# Mutating a minibinder against HypA

The target is the bacterial hydrogenase maturation factor HypA.

Target sequence: MTRPERRKMHEMGLAEGILAVVLDVAEGRKVRRIHLQVGKLQRMVPDSLEFSFQLVAEGTLAAEAVLEIEEVSAYFRCMPCGIESELNQPPFICPRCGAPDVEMVSGDQVLVDAVELEN

Starting minibinder: QVEWVHRYALPIEVRFEDEPDRPYYVVIFVREDEERNVFKNIPVYDEDGNVVGYADGEYVNGRFKYSLRRAQ

Computed backbone of the complex, before any changes:
Amino acid sequence: MTRPERRKMHEMGLAEGILAVVLDVAEGRKVRRIHLQVGKLQRMVPDSLEFSFQLVAEGTLAAEAVLEIEEVSAYFRCMPCGIESELNQPPFICPRCGAPDVEMVSGDQVLVDAVELEN
Amino acid sequence: QVEWVHRYALPIEVRFEDEPDRPYYVVIFVREDEERNVFKNIPVYDEDGNVVGYADGEYVNGRFKYSLRRAQ
């Protein structure tokens, strides 16, 4: 378990949020492509998110958008020895010194990075 | 034309005043460089992902101030 209070986000909730962001940015333009970064620690199945997005996007300017998902690695810093390392699954321990005192520095996000719009 | 967005999902725990012991959540998307984000009529989810209501709120300085309404 990577964090005590980390709550899994259901695909439908993410899909709705992504749609809202994308349509806001689009300002009435048709959306062709959406680039997402999804942290590997989210344990998200890309096909499931894509399906959920198509359901919520039906009938909108994003209905035909291609959802491009980039899975990103998580990086942690070892507090005792200071190295950074890629840790994408338990156990979350330093690969150099074995300490469990590691802190995530990146890679747990769900990010709408960019959209491609039709003019 | 490509538009850069850079908005991150944040799952935020919310509670109805008449159910203080049961957590629900919303998902908001924010940019770190925006001081104030306003959200209207966003779905409130239970732990199974069912929509149980809607929220209006503001995300300012890492805090989400909100009001909730139940569906129906």

Every structure and binding outcome described here comes from computation rather than experiment.

## 1. Tyr25→Met + Glu47→Leu

The binder mutations Tyr25→Met + Glu47→Leu leave predicted affinity essentially unchanged. Neither original residue has a steady contact with the target. The methionine reaches target Met9 and the leucine grazes target His10, while binder Gln1 loses its hydrogen bond to target Asn119. The starting design remains the parent sequence.

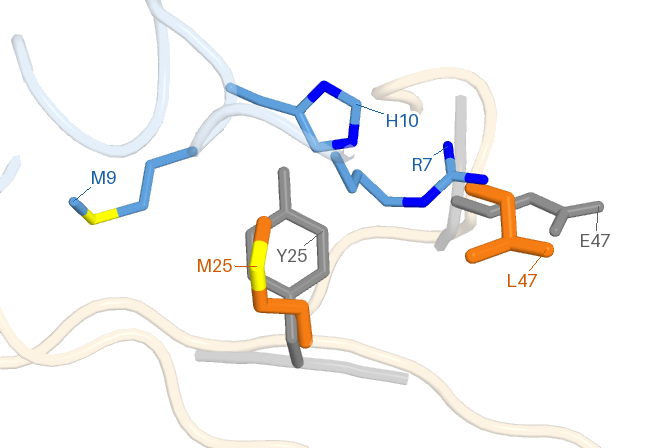
Tyr25→Met + Glu47→Leu near target Arg7, Met9 and His10, with old side chains gray, new ones orange and target residues blue. Only one of the repeated predictions is pictured each time, with dashes for its possible hydrogen bonds; some don't hold up in repeat predictions, and the text doesn't count them.

## 2. Gln1→Glu + Phe29→Tyr

Gln1→Glu + Phe29→Tyr is expected to reduce affinity. Binder Glu1 keeps the backbone pairing with target Leu117 but lacks the hydrogen bond to Asn119. Like phenylalanine, binder Tyr29 lies against target Gly17, Ile18, Val21 and Val112, and it adds a hydrogen bond to the backbone of Leu14. Burying a hydroxyl in this nonpolar patch may cost more than that bond returns, although either mutation could be responsible.

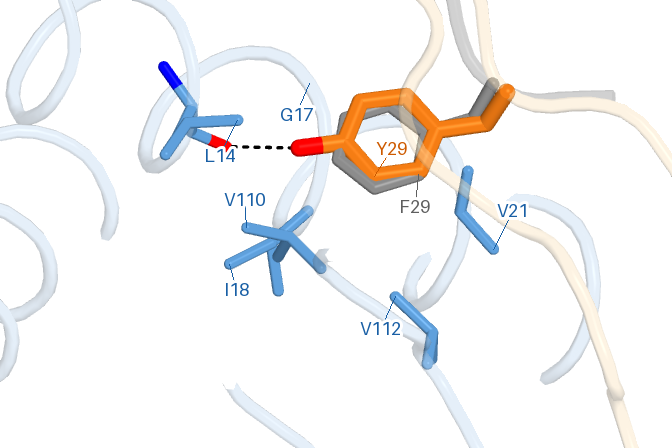
Phe29→Tyr beside target Leu14, Gly17, Ile18, Val21 and Val112.

## 3. His6→Trp + Arg7→Trp

With His6→Trp + Arg7→Trp, the modelled interaction gets weaker. Binder Trp7 preserves arginine's contacts with target Val21 and Val112. Binder Trp6 rests on target Leu111 and Asp113, but gives up histidine's hydrogen bonds to Val112 and Asp113. The bulky rings may disturb the pairing between the chains, and neither is kept.

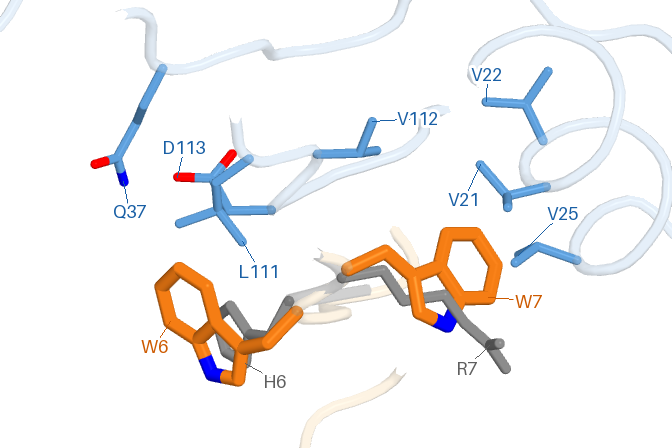
His6→Trp + Arg7→Trp near target Val21, Leu111, Val112 and Asp113.

## 4. Glu3→Ile + Arg7→Tyr

The variant Glu3→Ile + Arg7→Tyr is a better predicted binder. Binder Ile3 forfeits glutamate's salt bridge with target Arg29, but still touches Val25 and Leu117 and pairs with the backbone of Val115. Binder Tyr7 retains the contact with target Val21 and the backbone bond to Val112.

Both mutations remove a charge beside nonpolar target side chains, which plausibly explains the gain, though their contributions cannot be separated. This variant becomes the parent sequence.

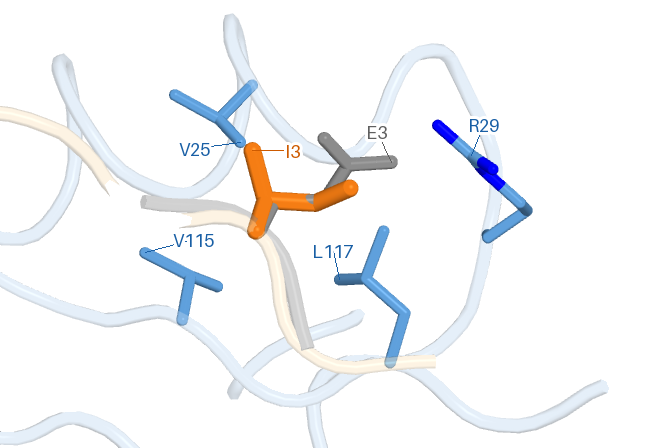
Glu3→Ile among target Val25, Arg29, Val115 and Leu117.

## 5. Val5→Ala + Ala9→Glu

Val5→Ala + Ala9→Glu is expected to reduce affinity sharply. Binder Ala5 keeps the backbone bond to target Asp113 but loses valine's packing against Val25, Val112 and Asp113. Binder Glu9, still paired with target Val110, brings a carboxylate up against Leu14. Lost hydrophobic contact and a charge in nonpolar surroundings could each be costly.

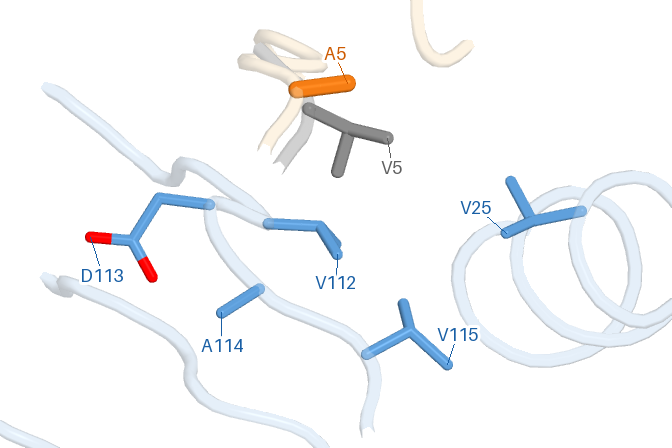
Val5→Ala near target Val25, Val112 and Asp113.

## 6. Phe29→Leu

The single mutation Phe29→Leu is expected to enhance affinity. Phenylalanine touches target Leu14, Gly17, Ile18, Val21 and Val112, whereas leucine touches only Gly17, Ile18 and Val21. More contact is therefore not always favored. A likely reading is that the smaller aliphatic side chain fits the target helix more comfortably than a rigid ring. Leu29 joins Ile3 and Tyr7 in the parent sequence.

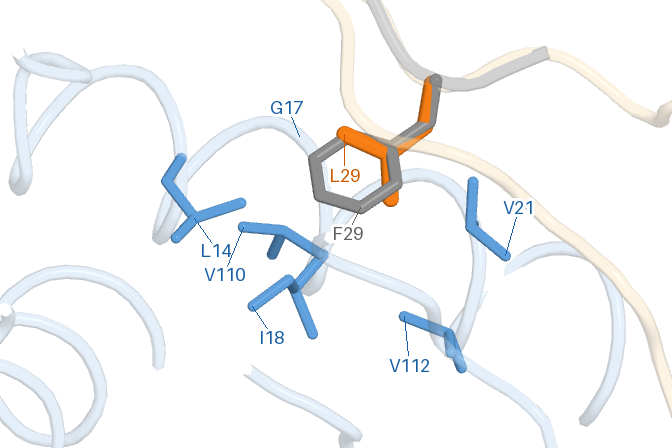
Phe29→Leu against target Leu14, Gly17, Ile18, Val21 and Val112.

## 7. Trp4→His + Leu29→Phe

Trp4→His + Leu29→Phe gives a poorer predicted binder. Binder Trp4 lies against target Ala114, while histidine only brushes Asp113 and Ala114. The restored phenylalanine regains target Leu14 and Val112, but binder Ala9 and Pro11 lose touch with target Met9. Given variant 6, the ring at position 29 is the likelier cause.

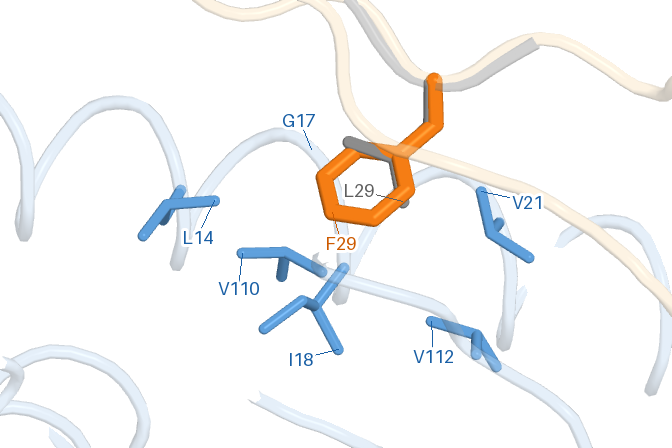
Leu29→Phe beside target Leu14, Gly17, Ile18, Val21 and Val112.

## 8. Tyr45→Phe

Tyr45→Phe has no appreciable effect on predicted affinity. Either ring covers target Met12 and Gly13, so the hydroxyl appears dispensable. The parent sequence keeps tyrosine.

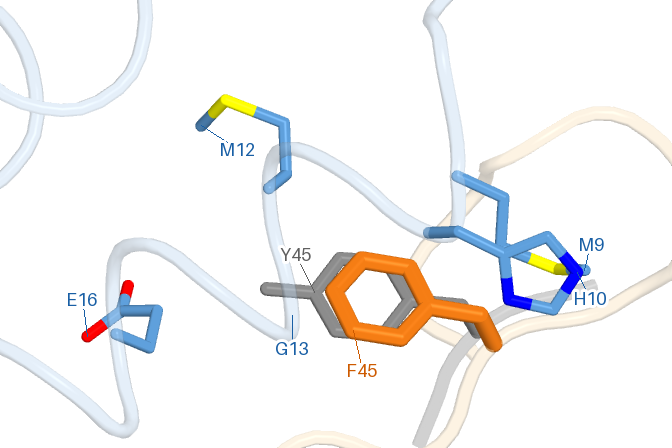
Tyr45→Phe near target Met12, Gly13 and Glu16.

## 9. Ile3→Leu

After Ile3→Leu, the modelled interaction is about as strong as before. Leucine reproduces isoleucine's contacts with target Val25 and Leu117 and its backbone bond to Val115. This site seems indifferent to where the aliphatic side chain branches, and Ile3 stays.

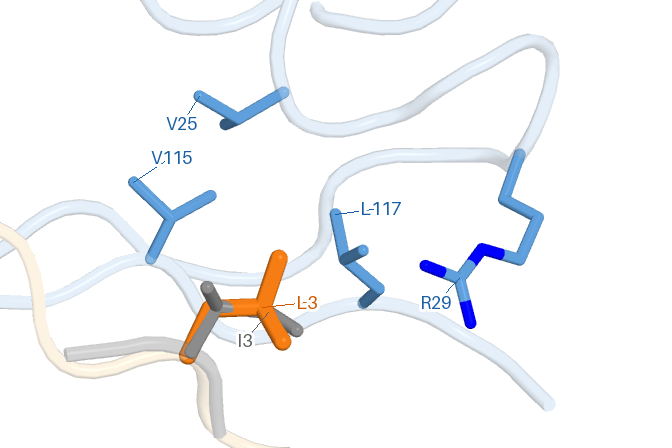
Ile3→Leu among target Val25, Arg29, Val115 and Leu117.

## 10. Lys40→Glu + Tyr45→Phe

The variant Lys40→Glu + Tyr45→Phe is expected to bind much like the parent sequence. Binder position 40, on the fourth strand, has no lasting target contact with either charge. Binder Phe45 touches target His10 as well as Met12 and Gly13, without evident benefit.

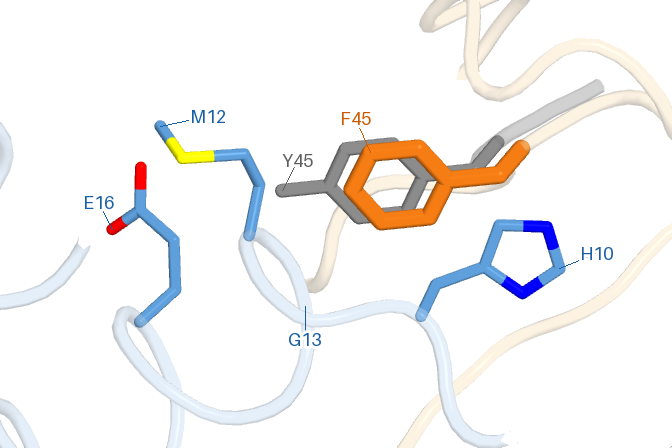
Tyr45→Phe with target His10, Met12, Gly13 and Glu16.

## 11. Ile42→Val + Tyr45→Phe

Predicted affinity holds steady with Ile42→Val + Tyr45→Phe. Neither isoleucine nor the shorter valine engages the target consistently, and binder Phe45 again meets target His10, Met12 and Gly13.

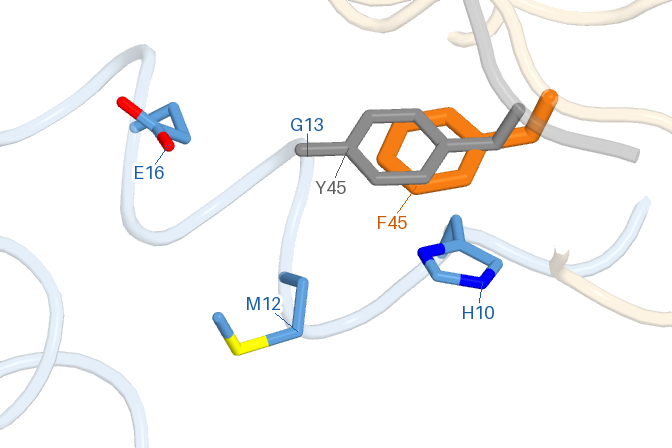
Tyr45→Phe beside target His10, Met12, Gly13 and Glu16.

## 12. Trp4→His + Tyr45→Phe

Trp4→His + Tyr45→Phe is neither a better nor a poorer predicted binder. Binder His4 only skims target Asp113 and Ala114, and Phe45 sits as in variant 11. Since Tyr45→Phe alone is neutral, tryptophan's contact with target Ala114 seems to matter little. This further implicates Leu29→Phe in variant 7.

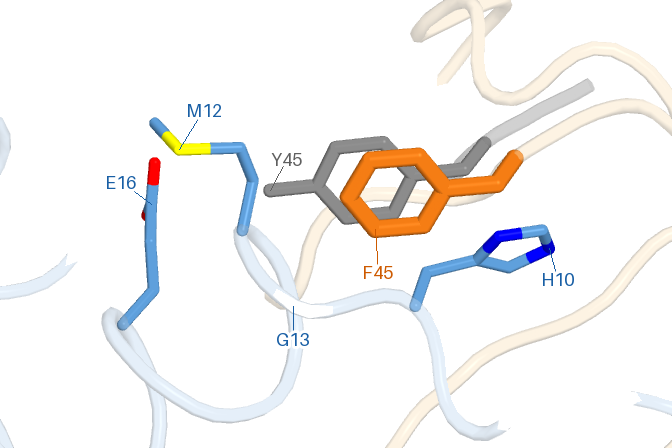
Tyr45→Phe near target His10, Met12, Gly13 and Glu16.

## 13. Asn41→Asp + Tyr45→Phe

Asn41→Asp + Tyr45→Phe leaves the modelled interaction at about the same strength. Binder position 41 makes no stable target contact as either amide or acid, and Phe45 again covers target His10, Met12 and Gly13. The parent sequence is unchanged.

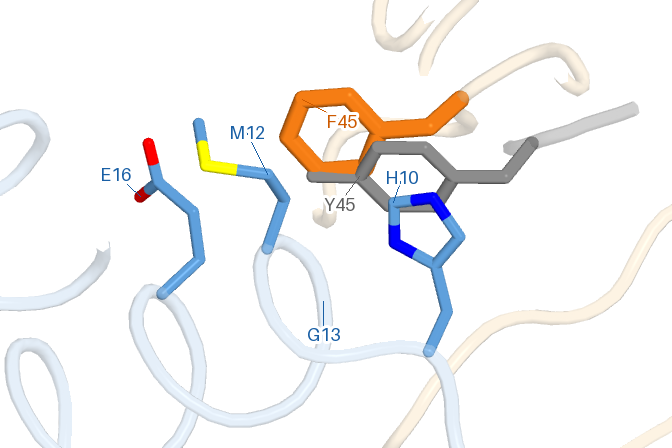
Tyr45→Phe facing target His10, Met12, Gly13 and Glu16.

## 14. Gln1→Val + Tyr7→Lys

The variant Gln1→Val + Tyr7→Lys is expected to be a weaker binder. In the parent sequence, binder Gln1 hydrogen-bonds to target Arg29. Valine trades this for side-chain contact with target Leu117 and keeps the backbone bonds. Binder Lys7 maintains tyrosine's contacts but returns a charge to the vicinity of target Val21, and binder Ile3 loses target Val25. The lost hydrogen bond, the new charge or both may account for the decline.

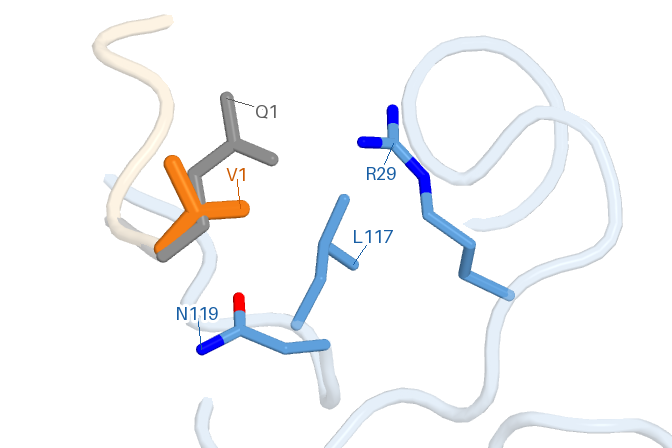
Gln1→Val near target Arg29, Leu117 and Asn119.

## 15. Ala9→Val + Leu29→Gln

With Ala9→Val + Leu29→Gln, the modelled interaction gets much weaker. Binder Ala9 touches target Met9 and Val110. Valine loses Met9 and extends to target Leu14, Gly17 and Ile18, the last two being leucine's partners in the parent sequence. Binder Gln29 loses target Ile18 and sets a polar amide against Gly17 and Val21. Crowding at position 9 and polarity at position 29 are both plausible causes.

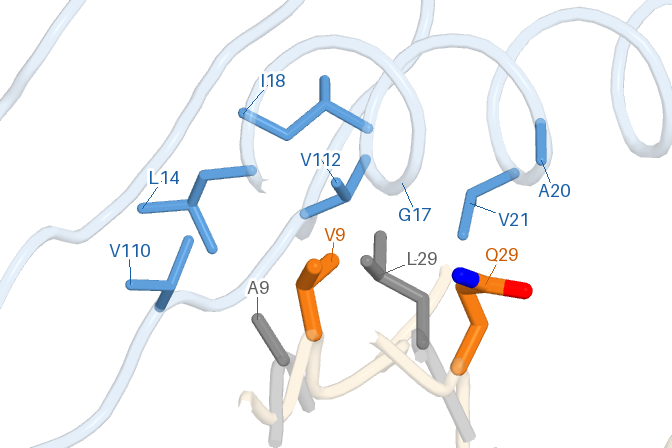
Ala9→Val + Leu29→Gln near target Leu14, Gly17, Ile18, Val21 and Val110.

## 16. Tyr8→Met + Leu29→Tyr

Tyr8→Met + Leu29→Tyr produces a far poorer predicted binder. Binder Met8 keeps tyrosine's contacts with target Gln109 and Leu111. Binder Tyr29 again reaches target Val112 and hydrogen-bonds to the backbone of Leu14, while binder Val27 loses target Gly13 and Leu14. The ring may be pushing neighboring residues off the helix, although a cost from Tyr8→Met cannot be excluded.

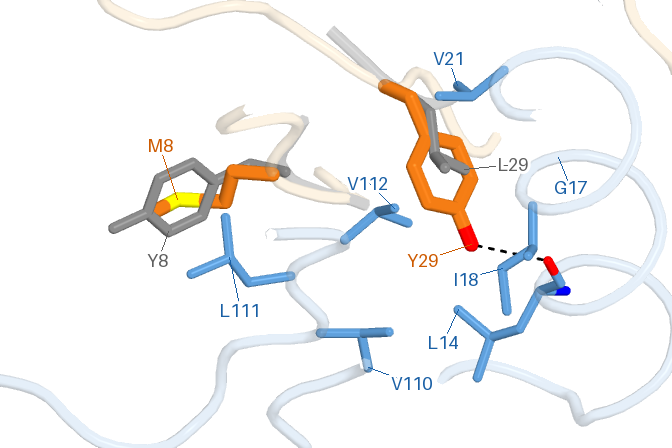
Tyr8→Met + Leu29→Tyr near target Leu14, Gly17, Ile18, Val21, Leu111 and Val112.

## 17. Ala9→Arg

On its own, Ala9→Arg is expected to reduce affinity greatly. Alanine nestles against target Met9 and Val110 and pairs with the Val110 backbone. With arginine, the binder cannot be placed reliably, so its contacts are uncertain. Together with the glutamate and valine variants, this suggests that position 9 has little room for anything larger than alanine.

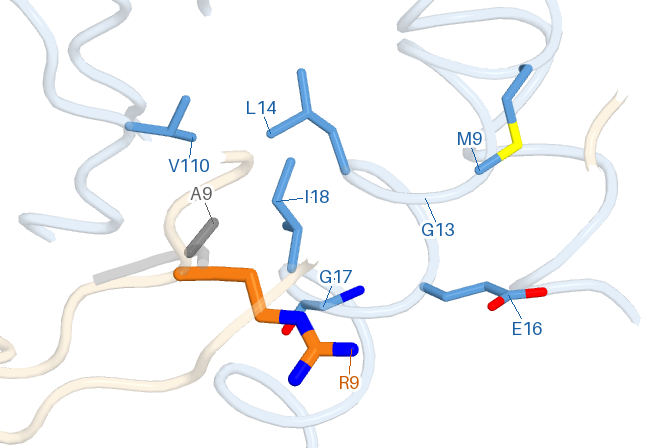
Ala9→Arg near target Met9, Leu14, Gly17, Ile18 and Val110.

## What the predictions favor against HypA

The best design is variant 6, which carries Glu3→Ile + Arg7→Tyr + Phe29→Leu. It has a confidently modelled interface and is expected to be a much stronger binder than the starting design.

Final sequence: QVIWVHYYALPIEVRFEDEPDRPYYVVILVREDEERNVFKNIPVYDEDGNVVGYADGEYVNGRFKYSLRRAQ

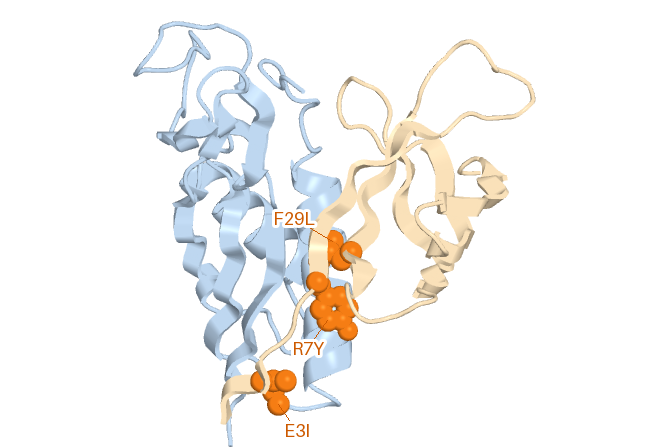
The final complex, with the target pale blue, the binder pale orange and the side chains that differ from the start as orange spheres.

The predictions favor a binder that pairs with a target strand and covers the adjacent helical surface with nonpolar side chains. Binder positions 1, 3, 5, 7 and 9 form backbone hydrogen bonds with target Leu117, Val115, Asp113, Val112 and Val110, respectively.

Along this stretch, isoleucine or leucine suits position 3, beside target Val25 and Leu117. Gln1, Val5 and Tyr7 are worth keeping, although each is changed only alongside another mutation. The clearest preferences are for a small alanine at position 9 and for leucine at position 29, against target Gly17, Ile18 and Val21. At the periphery, either tyrosine or phenylalanine serves at binder position 45, over target Met12 and Gly13, and positions 4 and 40–42 tolerate the mutations tried.

The predictions argue against enlarging binder position 9, placing an aromatic or polar side chain at position 29, and setting charges against the target's nonpolar patch. An extra contact or hydrogen bond appears to be no substitute for a side chain that fits.